# Designing an antibody Fv against a CopG family transcriptional regulator

The target is a bacterial CopG family transcriptional regulator.

Target sequence: MDIDRAMVSPGSVFATPAEVCNSSELTLEQKVEILRRWEYDARELQVAADENMAGGEAVSLEDVLAALHQLGDGAGPSTPIKQ

Starting Fv (H: marks heavy-chain residues and L: light-chain residues, each chain numbered sequentially): VH: EVQLVQSGAEVKKPGASVKVSCKASGYTSDEDYVYWVRQAPGQGLEWIGEILIVVDLKNFNEKFKSRATLTVDTSTSTAYLELSSLRSEDTAVYYCAREQLRTYWGQGTLVTVSS VL: DIQMTQSPSSLSASVGDRVTITCKASQNISKKLAWFQQKPGKAPKGLIYSASKLQSGVPSRFSGSGSGTDFTLTISSLQPEDFATYYCQQSFSRPRTFGQGTKVEIK

All structures and changes in binding are computed predictions, and none has been checked by experiment.

## The tip of CDR-H2

Step 1 tries H:Val55Lys + H:Asp56Glu, and the predicted effect is strongly negative. Beforehand, H:Val55 grazes target Leu65 and Lys82, and H:Asp56 rests against that lysine. The variant cannot be placed reliably. A positive charge may sit poorly near a leucine and another lysine, but either replacement could be responsible.

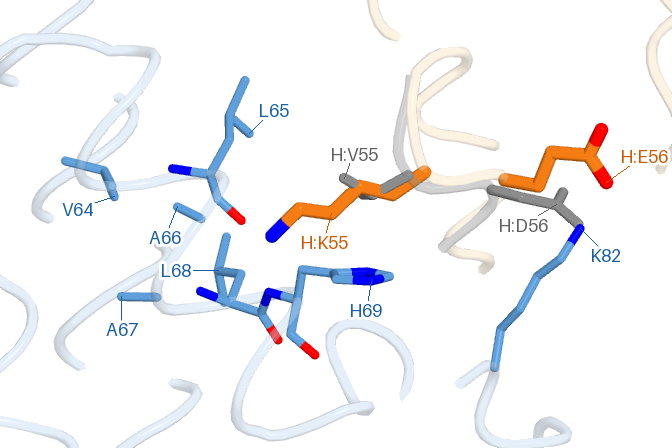
H:Val55Lys + H:Asp56Glu overlaid on the earlier pose, with old side chains gray, new ones orange and target residues, including Leu65 and Lys82, blue. Throughout, dashed lines are the polar contacts of just the one model drawn; the discussion ignores those that don't recur across predictions.

Step 2, H:Val55Ile, has a positive predicted effect. Where valine made only glancing contact, isoleucine lies against Leu68 and His69 on a target helix. Its extra carbon probably lets it cover more nonpolar surface. This design becomes the baseline, the best so far, on which replacements are made until another surpasses it.

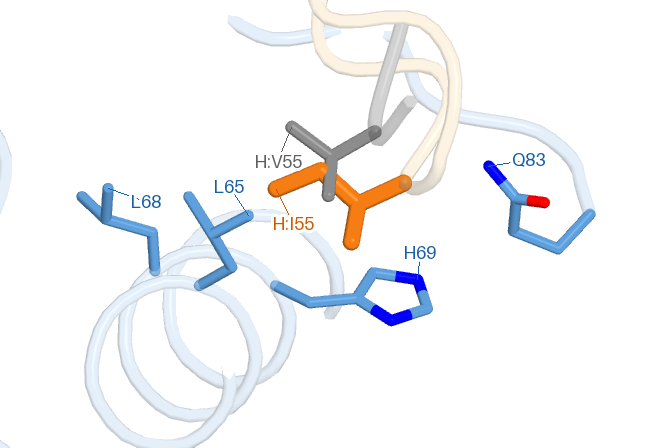
H:Val55Ile beside target Leu65, Leu68 and His69.

For step 3, H:Ile55Lys + L:Lys32Phe, the predicted effect is negative. The Fv docks differently. H:Lys55 meets target Arg37 and Tyr40 instead of Leu68 and His69. L:Lys32 had touched target Tyr40 and formed a salt bridge with Asp41, whereas L:Phe32 lies against Glu62, Leu65, Ala66 and His69. Exchanging charged and hydrophobic side chains may encourage the loops to trade surfaces. Neither replacement is kept.

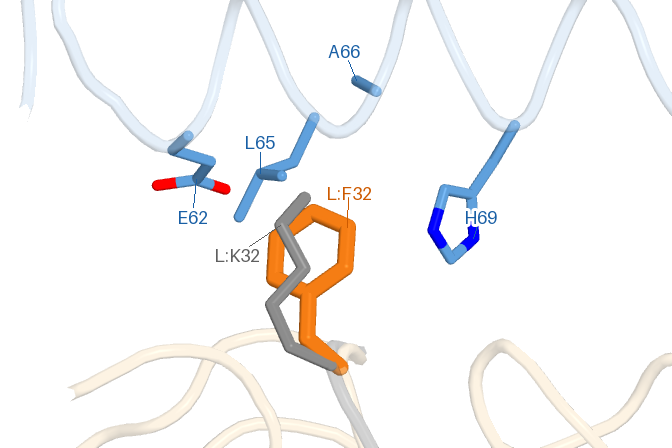
L:Lys32Phe near target Glu62, Leu65, Ala66 and His69, with the old binder overlaid on the new pose.

## CDR-H3 and the surrounding loops

Step 4 makes H:Gln100Tyr, with a strongly negative predicted effect. The glutamine hydrogen-bonds to target Gln46, and the larger ring may be hard to accommodate in this background. With no dependable model of the variant, that remains a guess. The baseline stands.

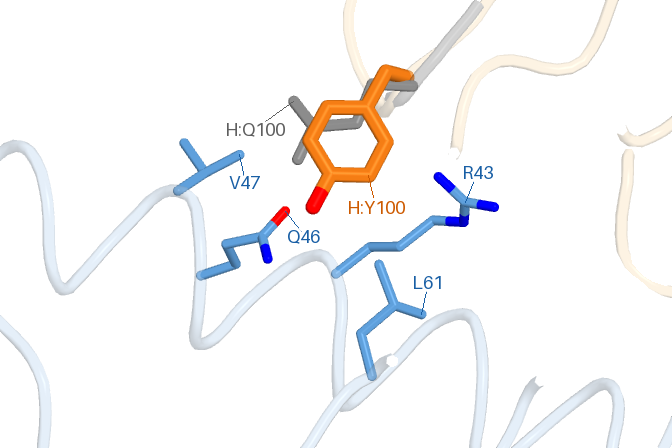
H:Gln100Tyr overlaid on the earlier pose, near target Arg43, Gln46, Val47 and Leu61.

Step 5 combines H:Tyr33His + H:Leu101Phe, and the predicted effect is sharply negative. In the baseline, H:Tyr33 hydrogen-bonds to target Glu39 and touches Arg43, while H:Leu101 nestles among target Tyr40, Arg43 and Glu44. The variant's position is uncertain. Histidine may be too short for the hydrogen bond, or phenylalanine too broad for the leucine's space.

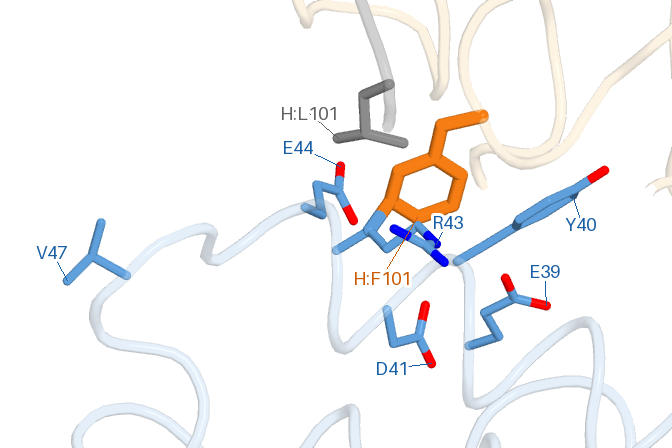
H:Leu101Phe among target Tyr40, Arg43, Glu44 and Val47.

In step 6, H:Leu101Phe + L:Arg94Glu, the predicted effect is again strongly negative. L:Arg94 lies against target Arg36, so reversing its charge might have relieved repulsion, yet no reliable complex emerges. Suspicion falls on H:Leu101Phe, shared with step 5, although neither step isolates it. Both pairs are discarded.

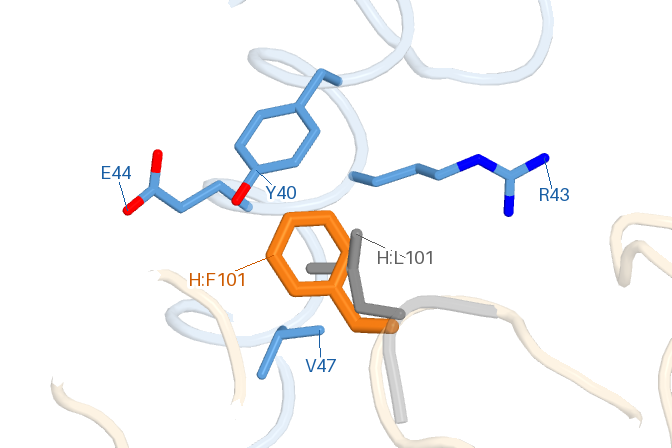
H:Leu101Phe with target Tyr40, Arg43, Glu44 and Val47.

Step 7 introduces H:Val54Ile + L:Arg94Trp, and the predicted effect is negative. Either side chain at H:54 only brushes target Leu65. The tryptophan keeps contact with target Arg36, removes the like-charge pairing and reaches Ile81 and Gln83. Elsewhere, however, H:Arg102 loses its salt bridge to target Glu51, and L:Ser50 its backbone hydrogen bond to target Tyr40. These losses may outweigh the local gain, and the baseline stays.

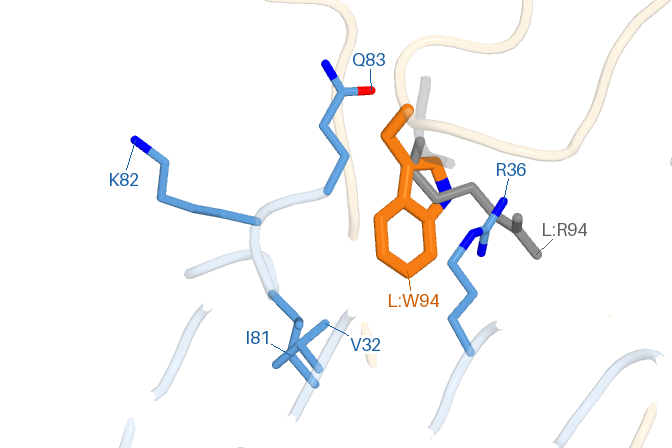
L:Arg94Trp beside target Arg36, Ile81 and Gln83.

Step 8, L:Ser50His + L:Phe92Ile, has a large negative predicted effect and is set aside. The small L:Ser50 hydrogen-bonds to target Tyr40 and Glu44, while L:Phe92 leans on target Arg37. The new contacts cannot be assigned. Histidine could crowd the serine's polar site, and isoleucine lacks a flat face to lay against arginine.

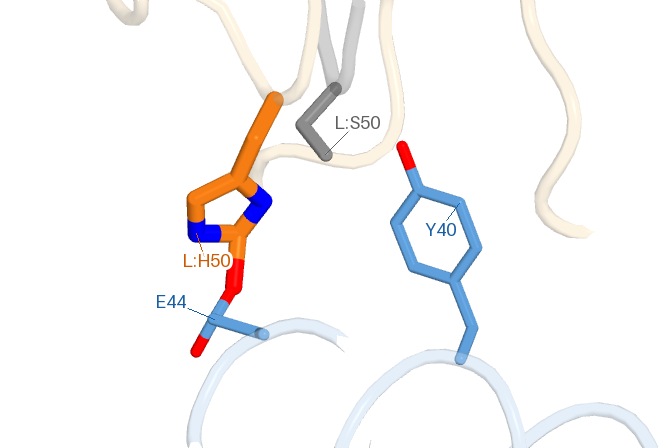
L:Ser50His next to target Tyr40 and Glu44.

## The flank of CDR-H2 and the CDR-H3 loop

With H:Leu57Asn in step 9, the predicted effect is strongly negative. The leucine makes a hydrophobic contact with target Ile81, and the variant has no well-defined placement. Asparagine is similar in size but polar, which suggests that nonpolar character matters here. Leucine stays.

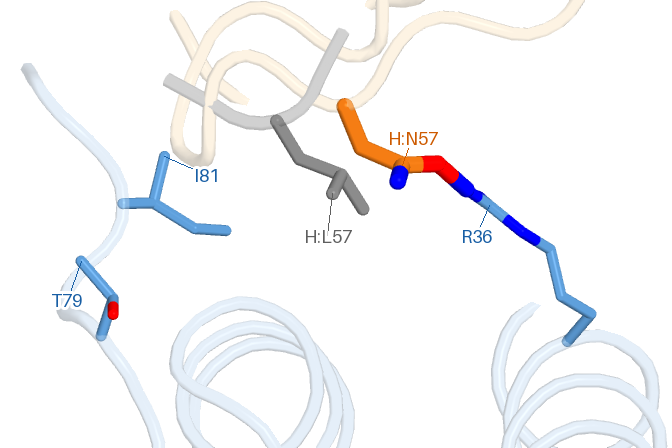
H:Leu57Asn near target Arg36, Thr79 and Ile81.

Step 10 tests H:Gln100Trp + H:Leu101Glu, for a strongly negative predicted effect. No trustworthy arrangement is found, so only the old contacts offer clues. Tryptophan puts a bulky ring where glutamine bonded to target Gln46, and glutamate brings negative charge to a position beside target Glu44. Either could be costly, and both are dropped.

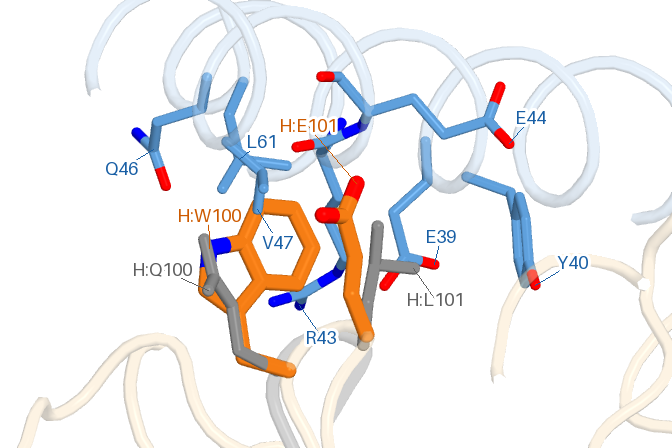
H:Gln100Trp + H:Leu101Glu overlaid on the earlier pose, near target Tyr40, Arg43, Glu44 and Gln46.

Step 11 pairs H:Asp56Gly + H:Gln100Tyr, and the predicted effect is negative. H:Asp56 has no persistent contact in the baseline, and glycine only skims target Pro80 and Ile81. H:Tyr100 trades the bond to target Gln46 for one to Glu39 and rests against Arg43. The Fv shifts, parting H:Leu57 from target Ile81 and H:Arg102 from target Glu51. Those losses may count for more than moving H:Glu31 away from the like-charged target Glu62. The baseline is unchanged.

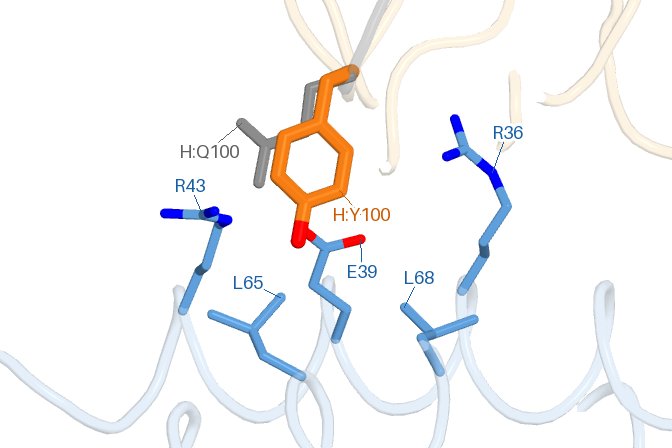
H:Gln100Tyr near target Glu39 and Arg43, with the old binder overlaid on the new pose.

For H:Asn59Phe, step 12, the predicted effect is strongly negative. The asparagine only just reaches target Arg36, and the variant cannot be positioned with confidence. So faint a contact does not explain so large a change. Asparagine is retained.

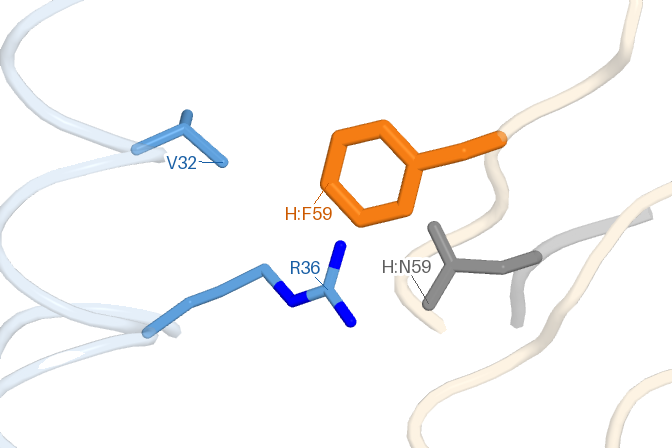
H:Asn59Phe near target Val32 and Arg36.

## The CDR1 and CDR3 loops of both chains

Step 13 makes H:Gln100Tyr + L:Lys32His, and the predicted effect is strongly positive. In place of glutamine's hydrogen bond, H:Tyr100 spreads across target Arg43, Gln46, Val47 and Leu61. L:His32 gives up the salt bridge to target Asp41 but lies against Arg37 and Tyr40, and neighbouring L:Lys31 gains a salt bridge to target Glu44. H:Glu31 is no longer close to target Glu62, and H:Leu57 leaves target Ile81.

The same tyrosine fares badly alone in step 4, so L:His32 makes the difference in its presence, perhaps by letting the Fv settle where the ring fits. The histidine's effect on its own is unknown. Both replacements enter the baseline.

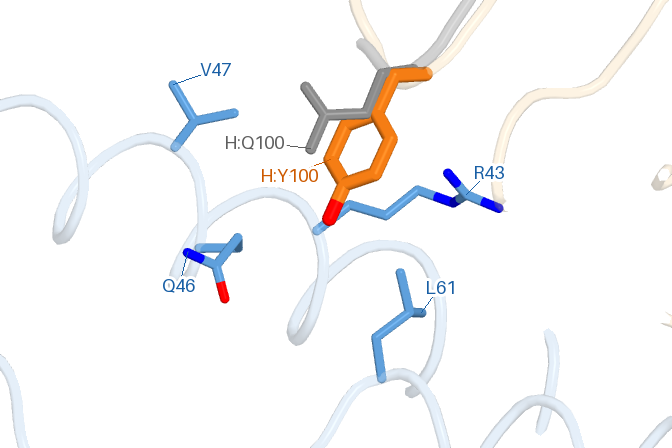
H:Gln100Tyr with target Arg43, Gln46, Val47 and Leu61.

In step 14, H:Tyr33Ile + L:Phe92Tyr gives a positive predicted effect. H:Ile33 forfeits the hydrogen bond to target Glu39 and makes only light contact with Arg36, Glu39 and Arg43. L:Tyr92 keeps a ring against target Arg37 and adds a backbone hydrogen bond to it. Meanwhile, target Arg36 gains a salt bridge with H:Glu50 and contact with H:Leu57, possibly because the smaller H:Ile33 leaves room. The credit cannot be divided, and both replacements are carried forward.

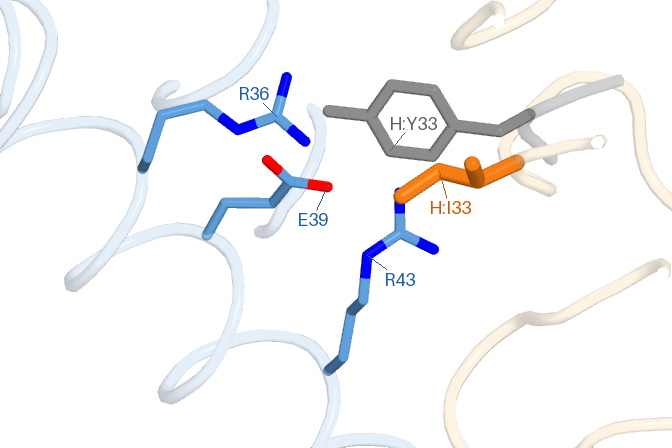
H:Tyr33Ile near target Arg36, Glu39 and Arg43.

Step 15 tries H:Glu31Lys + L:Ser30Ala, with a negative predicted effect. H:Lys31 preserves the backbone hydrogen bond to target Arg43 and the contacts with Leu61 and Leu65, and turns a like-charge pairing with Glu62 into a salt bridge. Neither residue at L:30 engages the target consistently. These contacts do not explain the outcome, and the pair is not adopted.

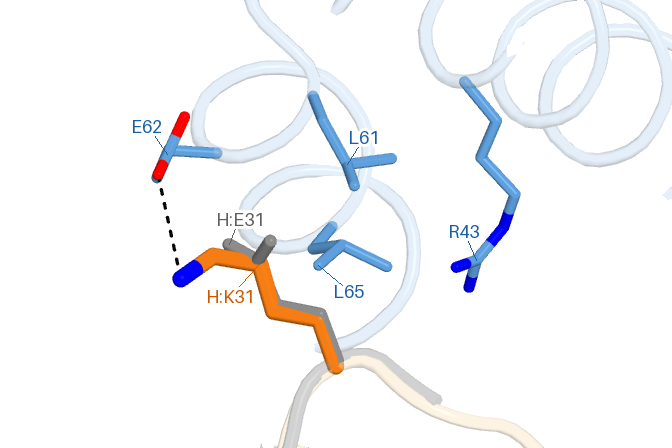
H:Glu31Lys beside target Arg43, Leu61, Glu62 and Leu65.

## The whole interface

The best design is the baseline from step 14, carrying H:Tyr33Ile + H:Val55Ile + H:Gln100Tyr + L:Lys32His + L:Phe92Tyr. Relative to the start, the predicted effect is strongly positive, and the interface is modelled with confidence.

Final Fv: VH: EVQLVQSGAEVKKPGASVKVSCKASGYTSDEDIVYWVRQAPGQGLEWIGEILIVIDLKNFNEKFKSRATLTVDTSTSTAYLELSSLRSEDTAVYYCAREYLRTYWGQGTLVTVSS VL: DIQMTQSPSSLSASVGDRVTITCKASQNISKHLAWFQQKPGKAPKGLIYSASKLQSGVPSRFSGSGSGTDFTLTISSLQPEDFATYYCQQSYSRPRTFGQGTKVEIK

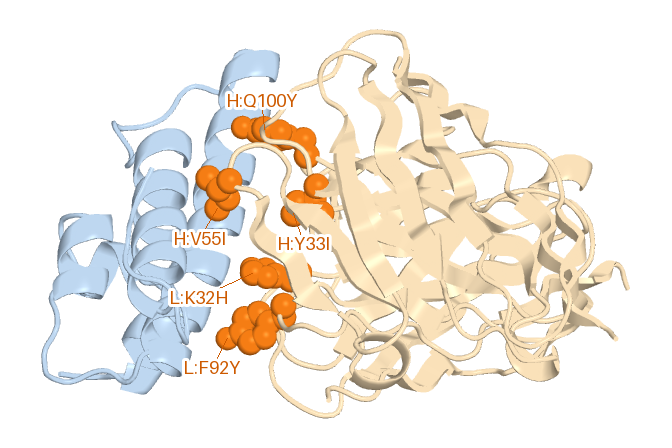
The final complex, with the target pale blue, the binder pale orange and side chains that differ from the start as orange spheres.

On the target helix bearing Leu65, Leu68 and His69, the predictions favor aliphatic side chains: H:Leu52, H:Ile55 and H:Leu57. Around target Tyr40, Arg43 and Val47, they favor leucine at H:101 and tyrosine at H:100, the latter only when accompanied by L:His32. Target Arg37 is suited by an aromatic residue at L:92, with tyrosine favored together with H:Ile33.

Polar partners complete the modelled interface. L:Ser50 hydrogen-bonds to target Tyr40 and Glu44, and L:Ser93 to target Arg37. H:Glu50, H:Arg102 and L:Lys31 form salt bridges with target Arg36, Glu51 and Glu44, respectively.

The predictions disfavor polar asparagine at H:57 and bulky phenylalanine at H:59. Less certainly, since these appear only in pairs, they disfavor lysine at H:55, phenylalanine or glutamate at H:101, and histidine at L:50. They also tolerate like charges near H:Glu31 and L:Arg94: no step replacing either improves on its baseline, so an attractive local contact has to be judged alongside the rest of the interface.